# Side-chain replacements in a nanobody against chorismate mutase

Chorismate mutase converts chorismate to prephenate on the pathway to phenylalanine and tyrosine. The site considered here is a largely helical surface, rich in charged side chains, with an adjoining strand and loops.

Target sequence: MSKLRGVRGATTVTLNEKSEILTATAELLREMVRKNGIETDDIASAIITMTEDLDAVFPAQAAREFLKWEHVPLMCAKEISVEGSLKCCIRVMLHINTDKSPHEIQHIFQREAVRLRPDLVKE

Starting nanobody: QVQLQESGGGLVQAGGSLRLSCAASGRTLSIYAVGWYRQAPGKERELVATIFSDGDTMYADSVRGRFTIARDNAKNTVYLQMNSLNPEDTAVYYCNARLERGGILLSESYWGQGTQVTVSS

Predicted starting complex, target first:
């Protein structure tokens, strides 16, 4: 029986530039989909946040342009500013319909965001 | 540690084709995701296509169906076949290699120096 599950992802960029943000977001979304075997029609929603130092483009544009997510509900938001937190960071929460149990979900952390969950990056 | 050299650019008429090459030395590209980017005068650099270490590919909408990215690990080279070129494809094209480990894209990356593509109408 299919259930709703959350899939988390995060990545970083080095520059507040449209190309950097869209590329990093597209790569992250692709890997989240690939590692969890997600079909686009099973994505109930996607929330994409950026830290306040990133504002050159809406990262959701990457989903439309590179992944062809024409009908997936997307929302972009600003990340909470906490002193010492990771800068230039893009985070994603996907809500998917899936048969996977919670422990079978693979959360994806790329670039400098691997530091948030080093336990998830295998040697 | 990885050095990338692009080649294959030049002047071509609209509707024509070019094949760009990104040759690597220092390390095998097989453990890298390799992307082609382009930058037209006065514009920001943009991703055109990526080929991942497992052979999966990703394309920008503006080139989907016209451009094909391919990897040849034996020659340590990644190619971008560009067909049906139009003047809007005029740009300097760069390749970028980003380290993958366990299927995860990491921060380590390398850029080539670029090759000019000019499409005349």
């Amino acid at each position: 029986m299919s259930k709703l599950r959350g899939v988390r992802g995060a990545t970083t960029v080095t520059l507040n530039e449209k190309s950097e943000i869209l590329t990093a977001t597209a790569e992250l979304l692709r890997e989240m989909v690939r590692k969890n075997g997600i079909e686009t029609d099973d994505i109930a929603s996607a929330i994409i946040t950026m830290t306040e130092d990133l504002d050159a483009v809406f990262p959701a544009q990457a989903a439309r342009e590179f992944l062809k997510w024409e009908h997936v509900p997307l929302m972009c938001a600003k990340e909470i500013s906490v002193e010492g937190s990771l800068k230039c960071c893009i985070r994603v929460m996907l809500h998917i319909n899936t048969d996977k149990s919670p422990h079978e979900i693979q959360h994806i952390f790329q670039r400098e965001a691997v530091r948030l969950r080093p336990d998830l990056v295998k040697e | 540690q990885v050095q990338l050299q692009e080649s294959g650019g030049g002047l071509v008429q609209a509707g024509g084709s070019l094949r760009l090459s990104c040759a690597a030395s220092g390390r095998t590209l097989s453990i890298y995701a390799v992307g082609w980017y382009r930058q037209a005068p006065g514009k920001e650099r943009e991703l055109v296509a990526t080929i991942f270490s497992d052979g999966d590919t990703m394309y920008a909408d503006s080139v989907r169906g016209r451009f094909t990215i391919a990897r040849d690990n034996a020659k340590n080279t990644v190619y971008l076949q560009m067909n049906s070129l139009n003047p809007e494809d005029t740009a300097v094209y760069y390749c970028n290699a980003r380290l993958e480990r366990g299927g995860i894209l990491l921060s380590e990356s390398y850029w080539g120096q670029g090759t000019q593509v000019t499409v005349s109408s």

Residues are numbered sequentially along each chain, not by an antibody scheme. All structures and binding changes are computed predictions, not measurements.

In the starting model, the binder's framework lies against target S19, T23, E65, F66 and K68. Of the binder's complementarity-determining regions (CDRs), CDR2 meets target A26, E27, R30 and R34, while CDR3 runs alongside target Q110, R111 and E112. Each mutant is made from, and compared with, the working design, which is the best so far and initially the starting nanobody.

## F52->L, D54->N, Y59->W and G103->A

Together, these replacements are predicted to destabilize the complex greatly. Beforehand, binder F52 rests against target E27 and R30, and binder D54 forms a salt bridge with target R34; binder Y59 and G103 only graze the surface. Leucine offers less packing area and asparagine lacks the charge, but the mutant cannot be placed reliably, and no single replacement can be blamed.

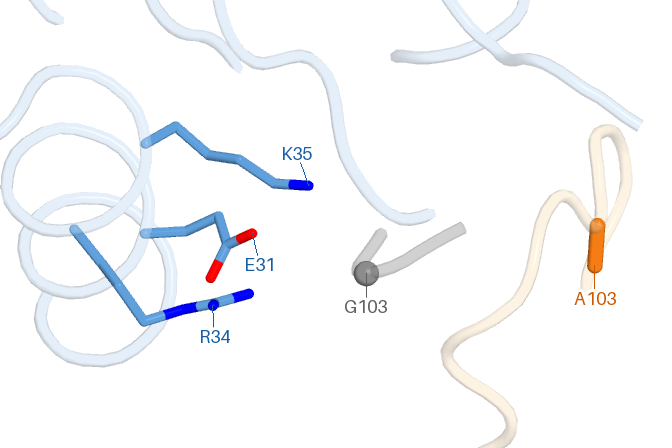
Binder G103->A is overlaid on the earlier pose near target E31, R34 and K35, with the old residue gray, the new one orange and the target blue. In every panel, a dashed line is a polar contact in that particular model; only those that persist from model to model count as bonds in the text.

## R101->L

The R101->L mutant ranks far worse. Binder R101, in CDR3, lies against the target's terminal E123, and with leucine there the binding arrangement becomes uncertain. A positive side chain may suit this acidic neighbor better, although that contact hardly explains so large an effect.

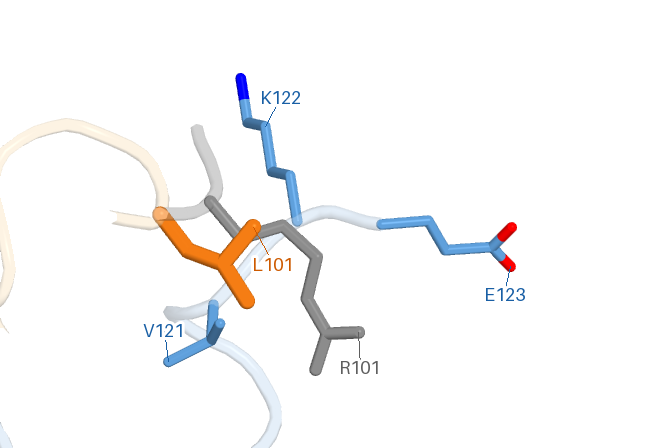
Binder R101->L is overlaid on the earlier pose near target V121, K122 and E123.

## G103->D

Predicted binding is much weaker with G103->D. Binder G103 only brushes target E31, R34 and K35, yet the mutant has no dependable placement. Glycine fits tight spaces and permits unusual backbone angles, so aspartate may crowd the site or distort the loop.

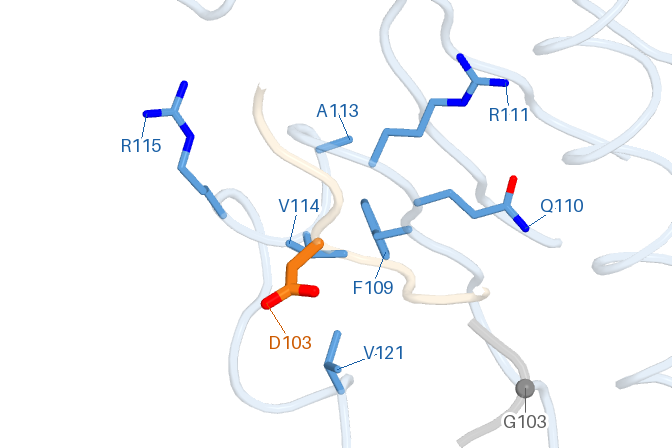
Binder G103->D is overlaid on the earlier pose near target F109, Q110, R111 and V114.

## D56->Y

The replacement D56->Y is predicted to be very harmful. Binder D56 pairs its negative charge with target R30, which a bulky, neutral tyrosine cannot do. Losing this salt bridge plausibly explains why no convincing complex emerges.

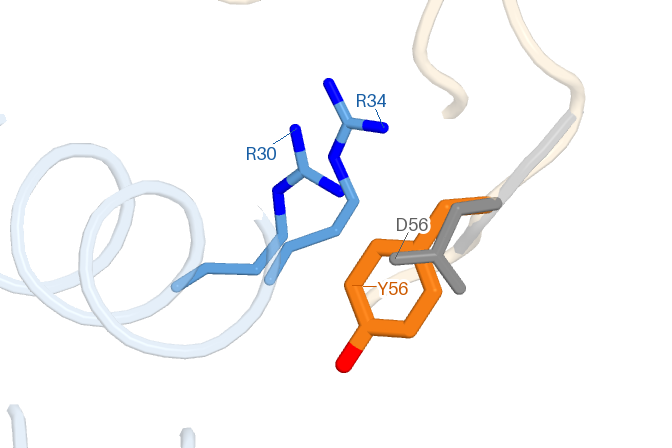
Binder D56->Y is overlaid on the earlier pose near target R30 and R34.

## M58->T

With M58->T, the nanobody ranks far worse. The long, flexible side chain of binder M58 reaches target A26 and F66, a nonpolar patch among the charges. Threonine is probably too short and polar to cover it, though the mutant's own contacts cannot be assigned.

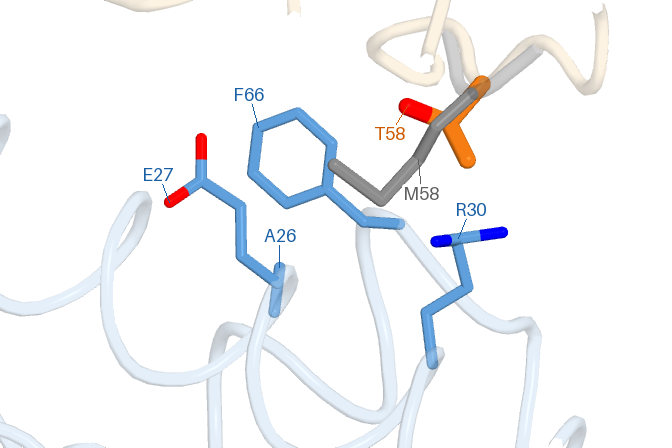
Binder M58->T is overlaid on the earlier pose near target A26, E27, R30 and F66.

## F52->E

F52->E is predicted to be severely damaging. The ring of binder F52 lies against target E27 and R30, whereas the mutant lacks a trustworthy orientation. Glutamate likely sacrifices that packing while bringing a negative charge close to target E27.

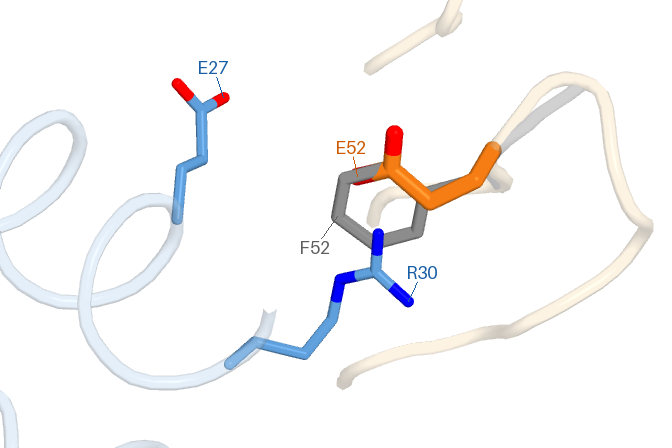
Binder F52->E is overlaid on the earlier pose near target E27 and R30.

## I104->V

The replacement I104->V is predicted to be helpful, and it enters the working design. Binder I104 presses against target Q110, while the smaller valine only skims target F109, Q110, V114 and V121. Binder E44 also loses its hydrogen bond to the backbone of target K18, and binder R101 its packing on target E123. These contact changes do not explain the gain, but they suggest that the contact with target E123 is dispensable.

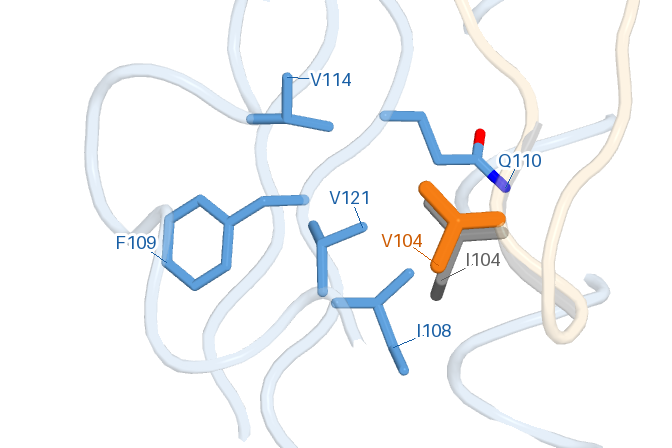
Binder I104->V is shown with target F109, Q110, V114 and V121.

## F52->M

The F52->M mutant ranks far worse than the working design. Methionine is hydrophobic like phenylalanine, yet it yields no credible complex. Hydrophobicity alone therefore seems insufficient, and target E27 and R30 may need a flat, rigid ring to lie against.

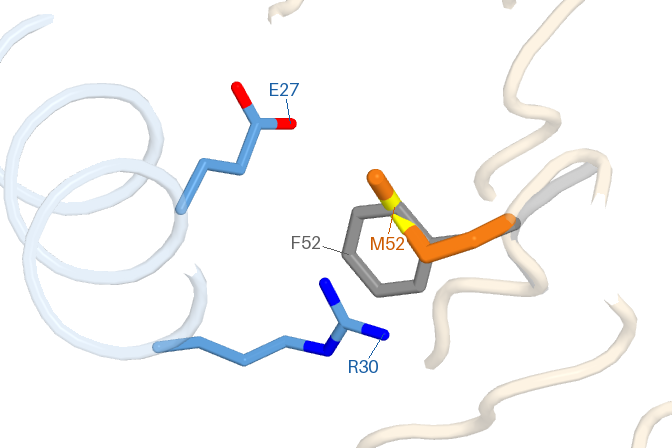
Binder F52->M is overlaid on the earlier pose near target E27 and R30.

## D54->Y, Y59->R, L105->P and L106->G

This combination is predicted to weaken binding greatly. In the working design, binder L105 contacts target E27 and Q110 and shares a backbone hydrogen bond with target R111. Proline, lacking an amide hydrogen, could disrupt that pairing, while tyrosine cannot keep the salt bridge from binder D54 to target R34. Binder Y59 and L106 have only slight contacts to lose. The mutant's geometry is unresolved, and the effects cannot be separated.

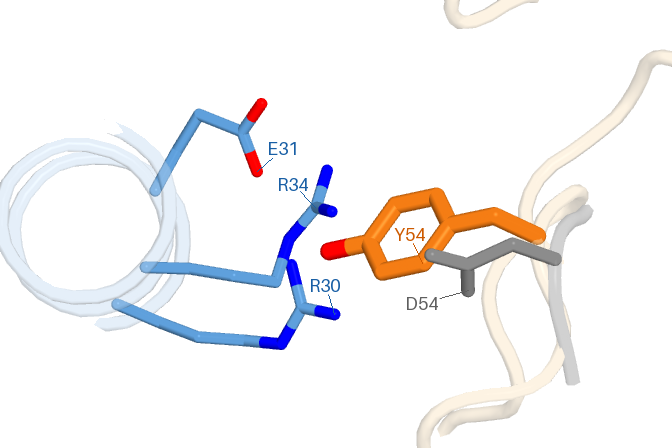
Binder D54->Y is overlaid on the earlier pose near target R30, E31 and R34.

## L105->V

L105->V is predicted to stabilize the complex greatly and is carried forward. Valine retains leucine's packing on target E27 and Q110 and its backbone hydrogen bond with target R111, and now packs against that arginine too.

Elsewhere, binder Y37 gains packing on target S19 and a hydrogen bond to target T23, and binder E44 meets target K18. Binder D61 loses a backbone pairing with target E65, and binder R98 and S107 lose packing on target R111 and E112, respectively. The benefit may come from this wider resettling as much as from valine's own contacts.

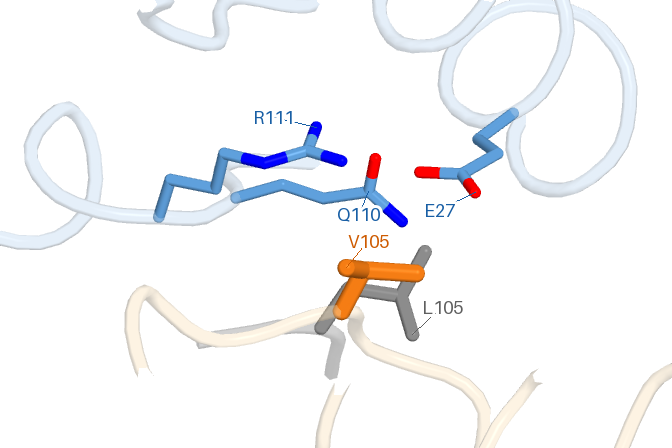
Binder L105->V is shown with target E27, Q110 and R111.

## D54->E, Y59->L, G103->I and S107->R

These replacements together are predicted to be very harmful. Binder D54 now forms its salt bridge with target R30, binder S107 hydrogen-bonds to target E112, and binder Y59 and G103 make only glancing contact. No reliable complex is obtained for the mutant. A longer acid could misalign the bridge, and added bulk in CDR3 could crowd the target, but neither cause is isolated.

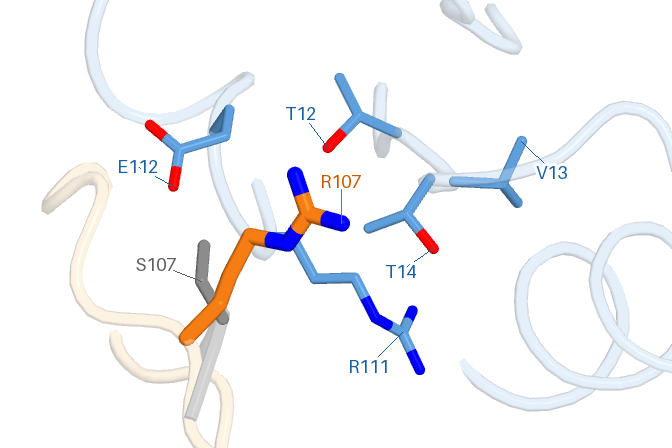
Binder S107->R is overlaid on the earlier pose near target T14, R111 and E112.

## L29->S, E100->T, L106->A and S107->T

This combination is predicted to be advantageous and becomes the working design. Binder positions 29 and 100 have no persistent target contact before or after, and position 106 still just grazes target R111. Binder T107 keeps a hydroxyl and a hydrogen bond to target E112, though serine's bond to that residue's backbone disappears.

Binder Y32 gains packing on target E27, and binder M58 on target L67, while binder D61 approaches the like-charged target E65. Binder E44 and V104 ease away from target K18 and Q110, respectively. The gain cannot be assigned to any one replacement.

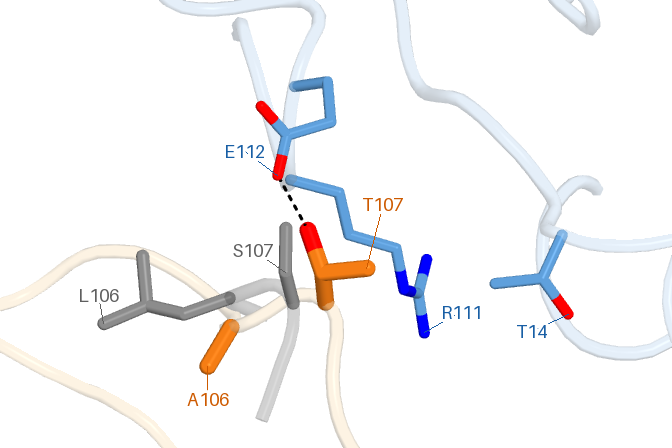
Binder S107->T and L106->A are shown with target T14, R111 and E112.

## G102->D

G102->D is predicted to be harmless but brings no clear gain, so the working design keeps glycine. Neither residue holds a lasting target contact, although binder V104 regains packing on target Q110. Position 102 probably has room to leave a charge in solvent.

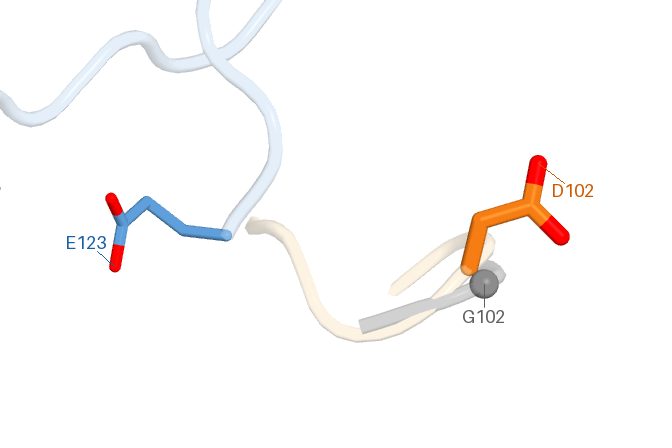
Binder G102->D is shown with target E123.

## Y59->K

The Y59->K mutant ranks about the same and is not adopted. Tyrosine and lysine both only brush target E65 and F66, which may be why such different side chains are interchangeable here. Although it adjoins the closely packed binder M58, this position appears to contribute little.

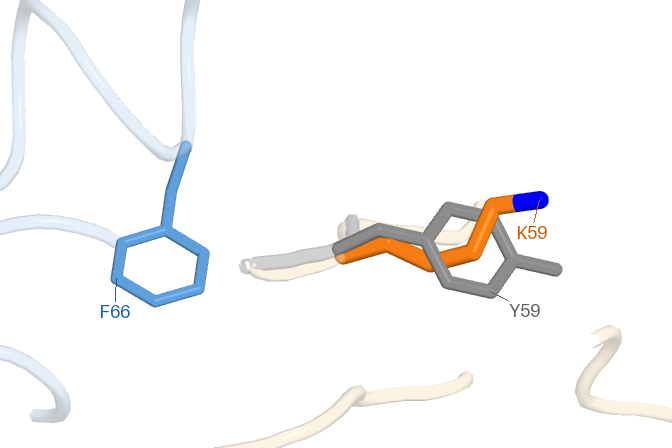
Binder Y59->K is shown with target F66.

## V105->L

Predicted binding is essentially unchanged by V105->L, and valine stays. Both residues pack against target Q110 and R111 and keep the backbone hydrogen bond to the latter. Leucine also reaches target E27, while binder V104 loses packing on target V114. Valine's earlier advantage thus seems to depend on the surrounding sequence, which has since changed, including at binder positions 106 and 107.

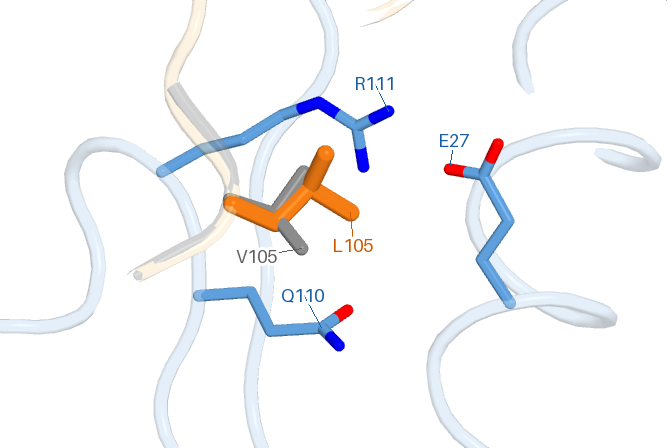
Binder V105->L is shown with target E27, Q110 and R111.

## G102->A

The replacement G102->A is predicted to be tolerated, without enough benefit to be retained. Like glycine and aspartate, alanine makes no sustained target contact here, consistent with a position outside the interface.

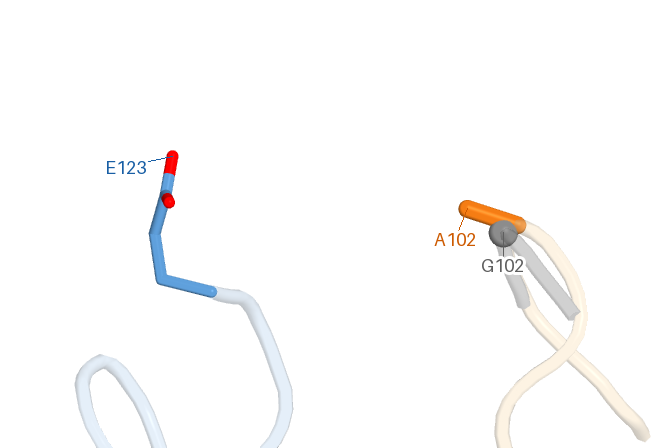
Binder G102->A is shown with target E123.

## Y32->W

With Y32->W, the mutant ranks about level with the working design, which keeps tyrosine. Binder Y32, in CDR1, rests on target E27, and the larger tryptophan extends to target E31 as well. Binder M58 meanwhile loses packing on target R30, so the changes may offset each other.

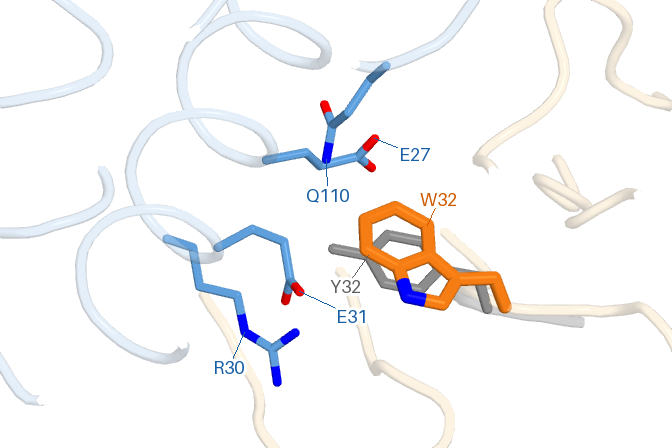
Binder Y32->W is shown with target E27, R30, E31 and Q110.

## Y32->W, F52->Q, D56->E and R98->Q

Together, these replacements are predicted to be severely damaging. In the working design, binder F52 lies against target E27 and R30, and binder D56 forms a salt bridge to the latter. Binder R98 rests on target T23 and pairs with target E27, despite the nearby positive charge of target R111.

The mutant, which cannot be positioned with confidence, removes the phenyl ring, lengthens the acid and neutralizes the arginine. Since Y32->W alone is tolerated, the other replacements are the likelier causes, in unknown proportions.

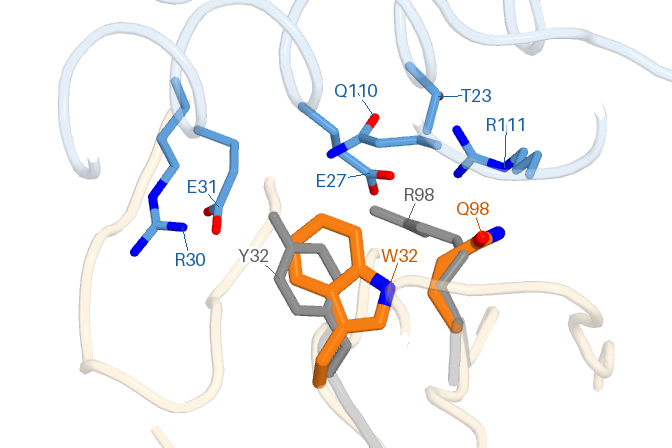
Binder Y32->W and R98->Q are overlaid on the earlier pose near target T23, E27, R30 and R111.

## The final design

The best design overall carries L29->S, E100->T, I104->V, L105->V, L106->A and S107->T, and its predicted binding is far stronger than that of the starting nanobody. Its interface is modelled with confidence.

Final sequence: QVQLQESGGGLVQAGGSLRLSCAASGRTSSIYAVGWYRQAPGKERELVATIFSDGDTMYADSVRGRFTIARDNAKNTVYLQMNSLNPEDTAVYYCNARLTRGGVVATESYWGQGTQVTVSS

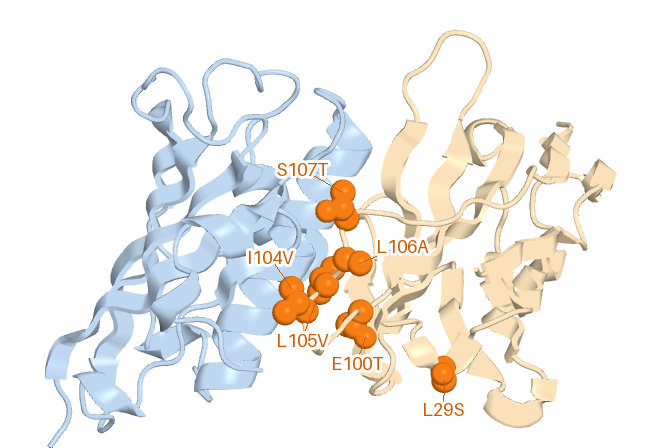
The whole final complex is shown with the target pale blue, the binder pale orange and the side chains that differ from the start as orange spheres.

## What this target wants from a binder

The predictions favor a close match to the target helix bearing E27 and R30. Binder F52 supplies a ring against both, binder D54 and D56 supply acids for target R30, and binder R98 supplies a positive partner for target E27. Tyrosine or tryptophan serves at binder position 32. The target's nonpolar patch around F66 is covered by binder L47, A60 and the long hydrophobic M58. Framework residues add polar contacts, with binder Y37 and R45 engaging target E17, S19 and T23, and binder D61 and R64 engaging target E65 and K68, although no mutant tests them.

In CDR3, the predictions favor valine at binder position 104 and an aliphatic side chain at 105, valine or in the final context leucine, with the backbone hydrogen bond to target R111 intact. A small hydroxyl-bearing residue at binder position 107 suits target E112. Binder positions 59 and 102 allow some variety.

The single replacements to avoid, according to the predictions, are F52->E, F52->M, D56->Y, M58->T, R101->L and G103->D. Every mutant that alters binder F52, D54, D56 or G103 ranks far worse, although D54 is changed only alongside other residues. Binder R101 and G103 also caution that a residue with little modelled contact is not necessarily free to change.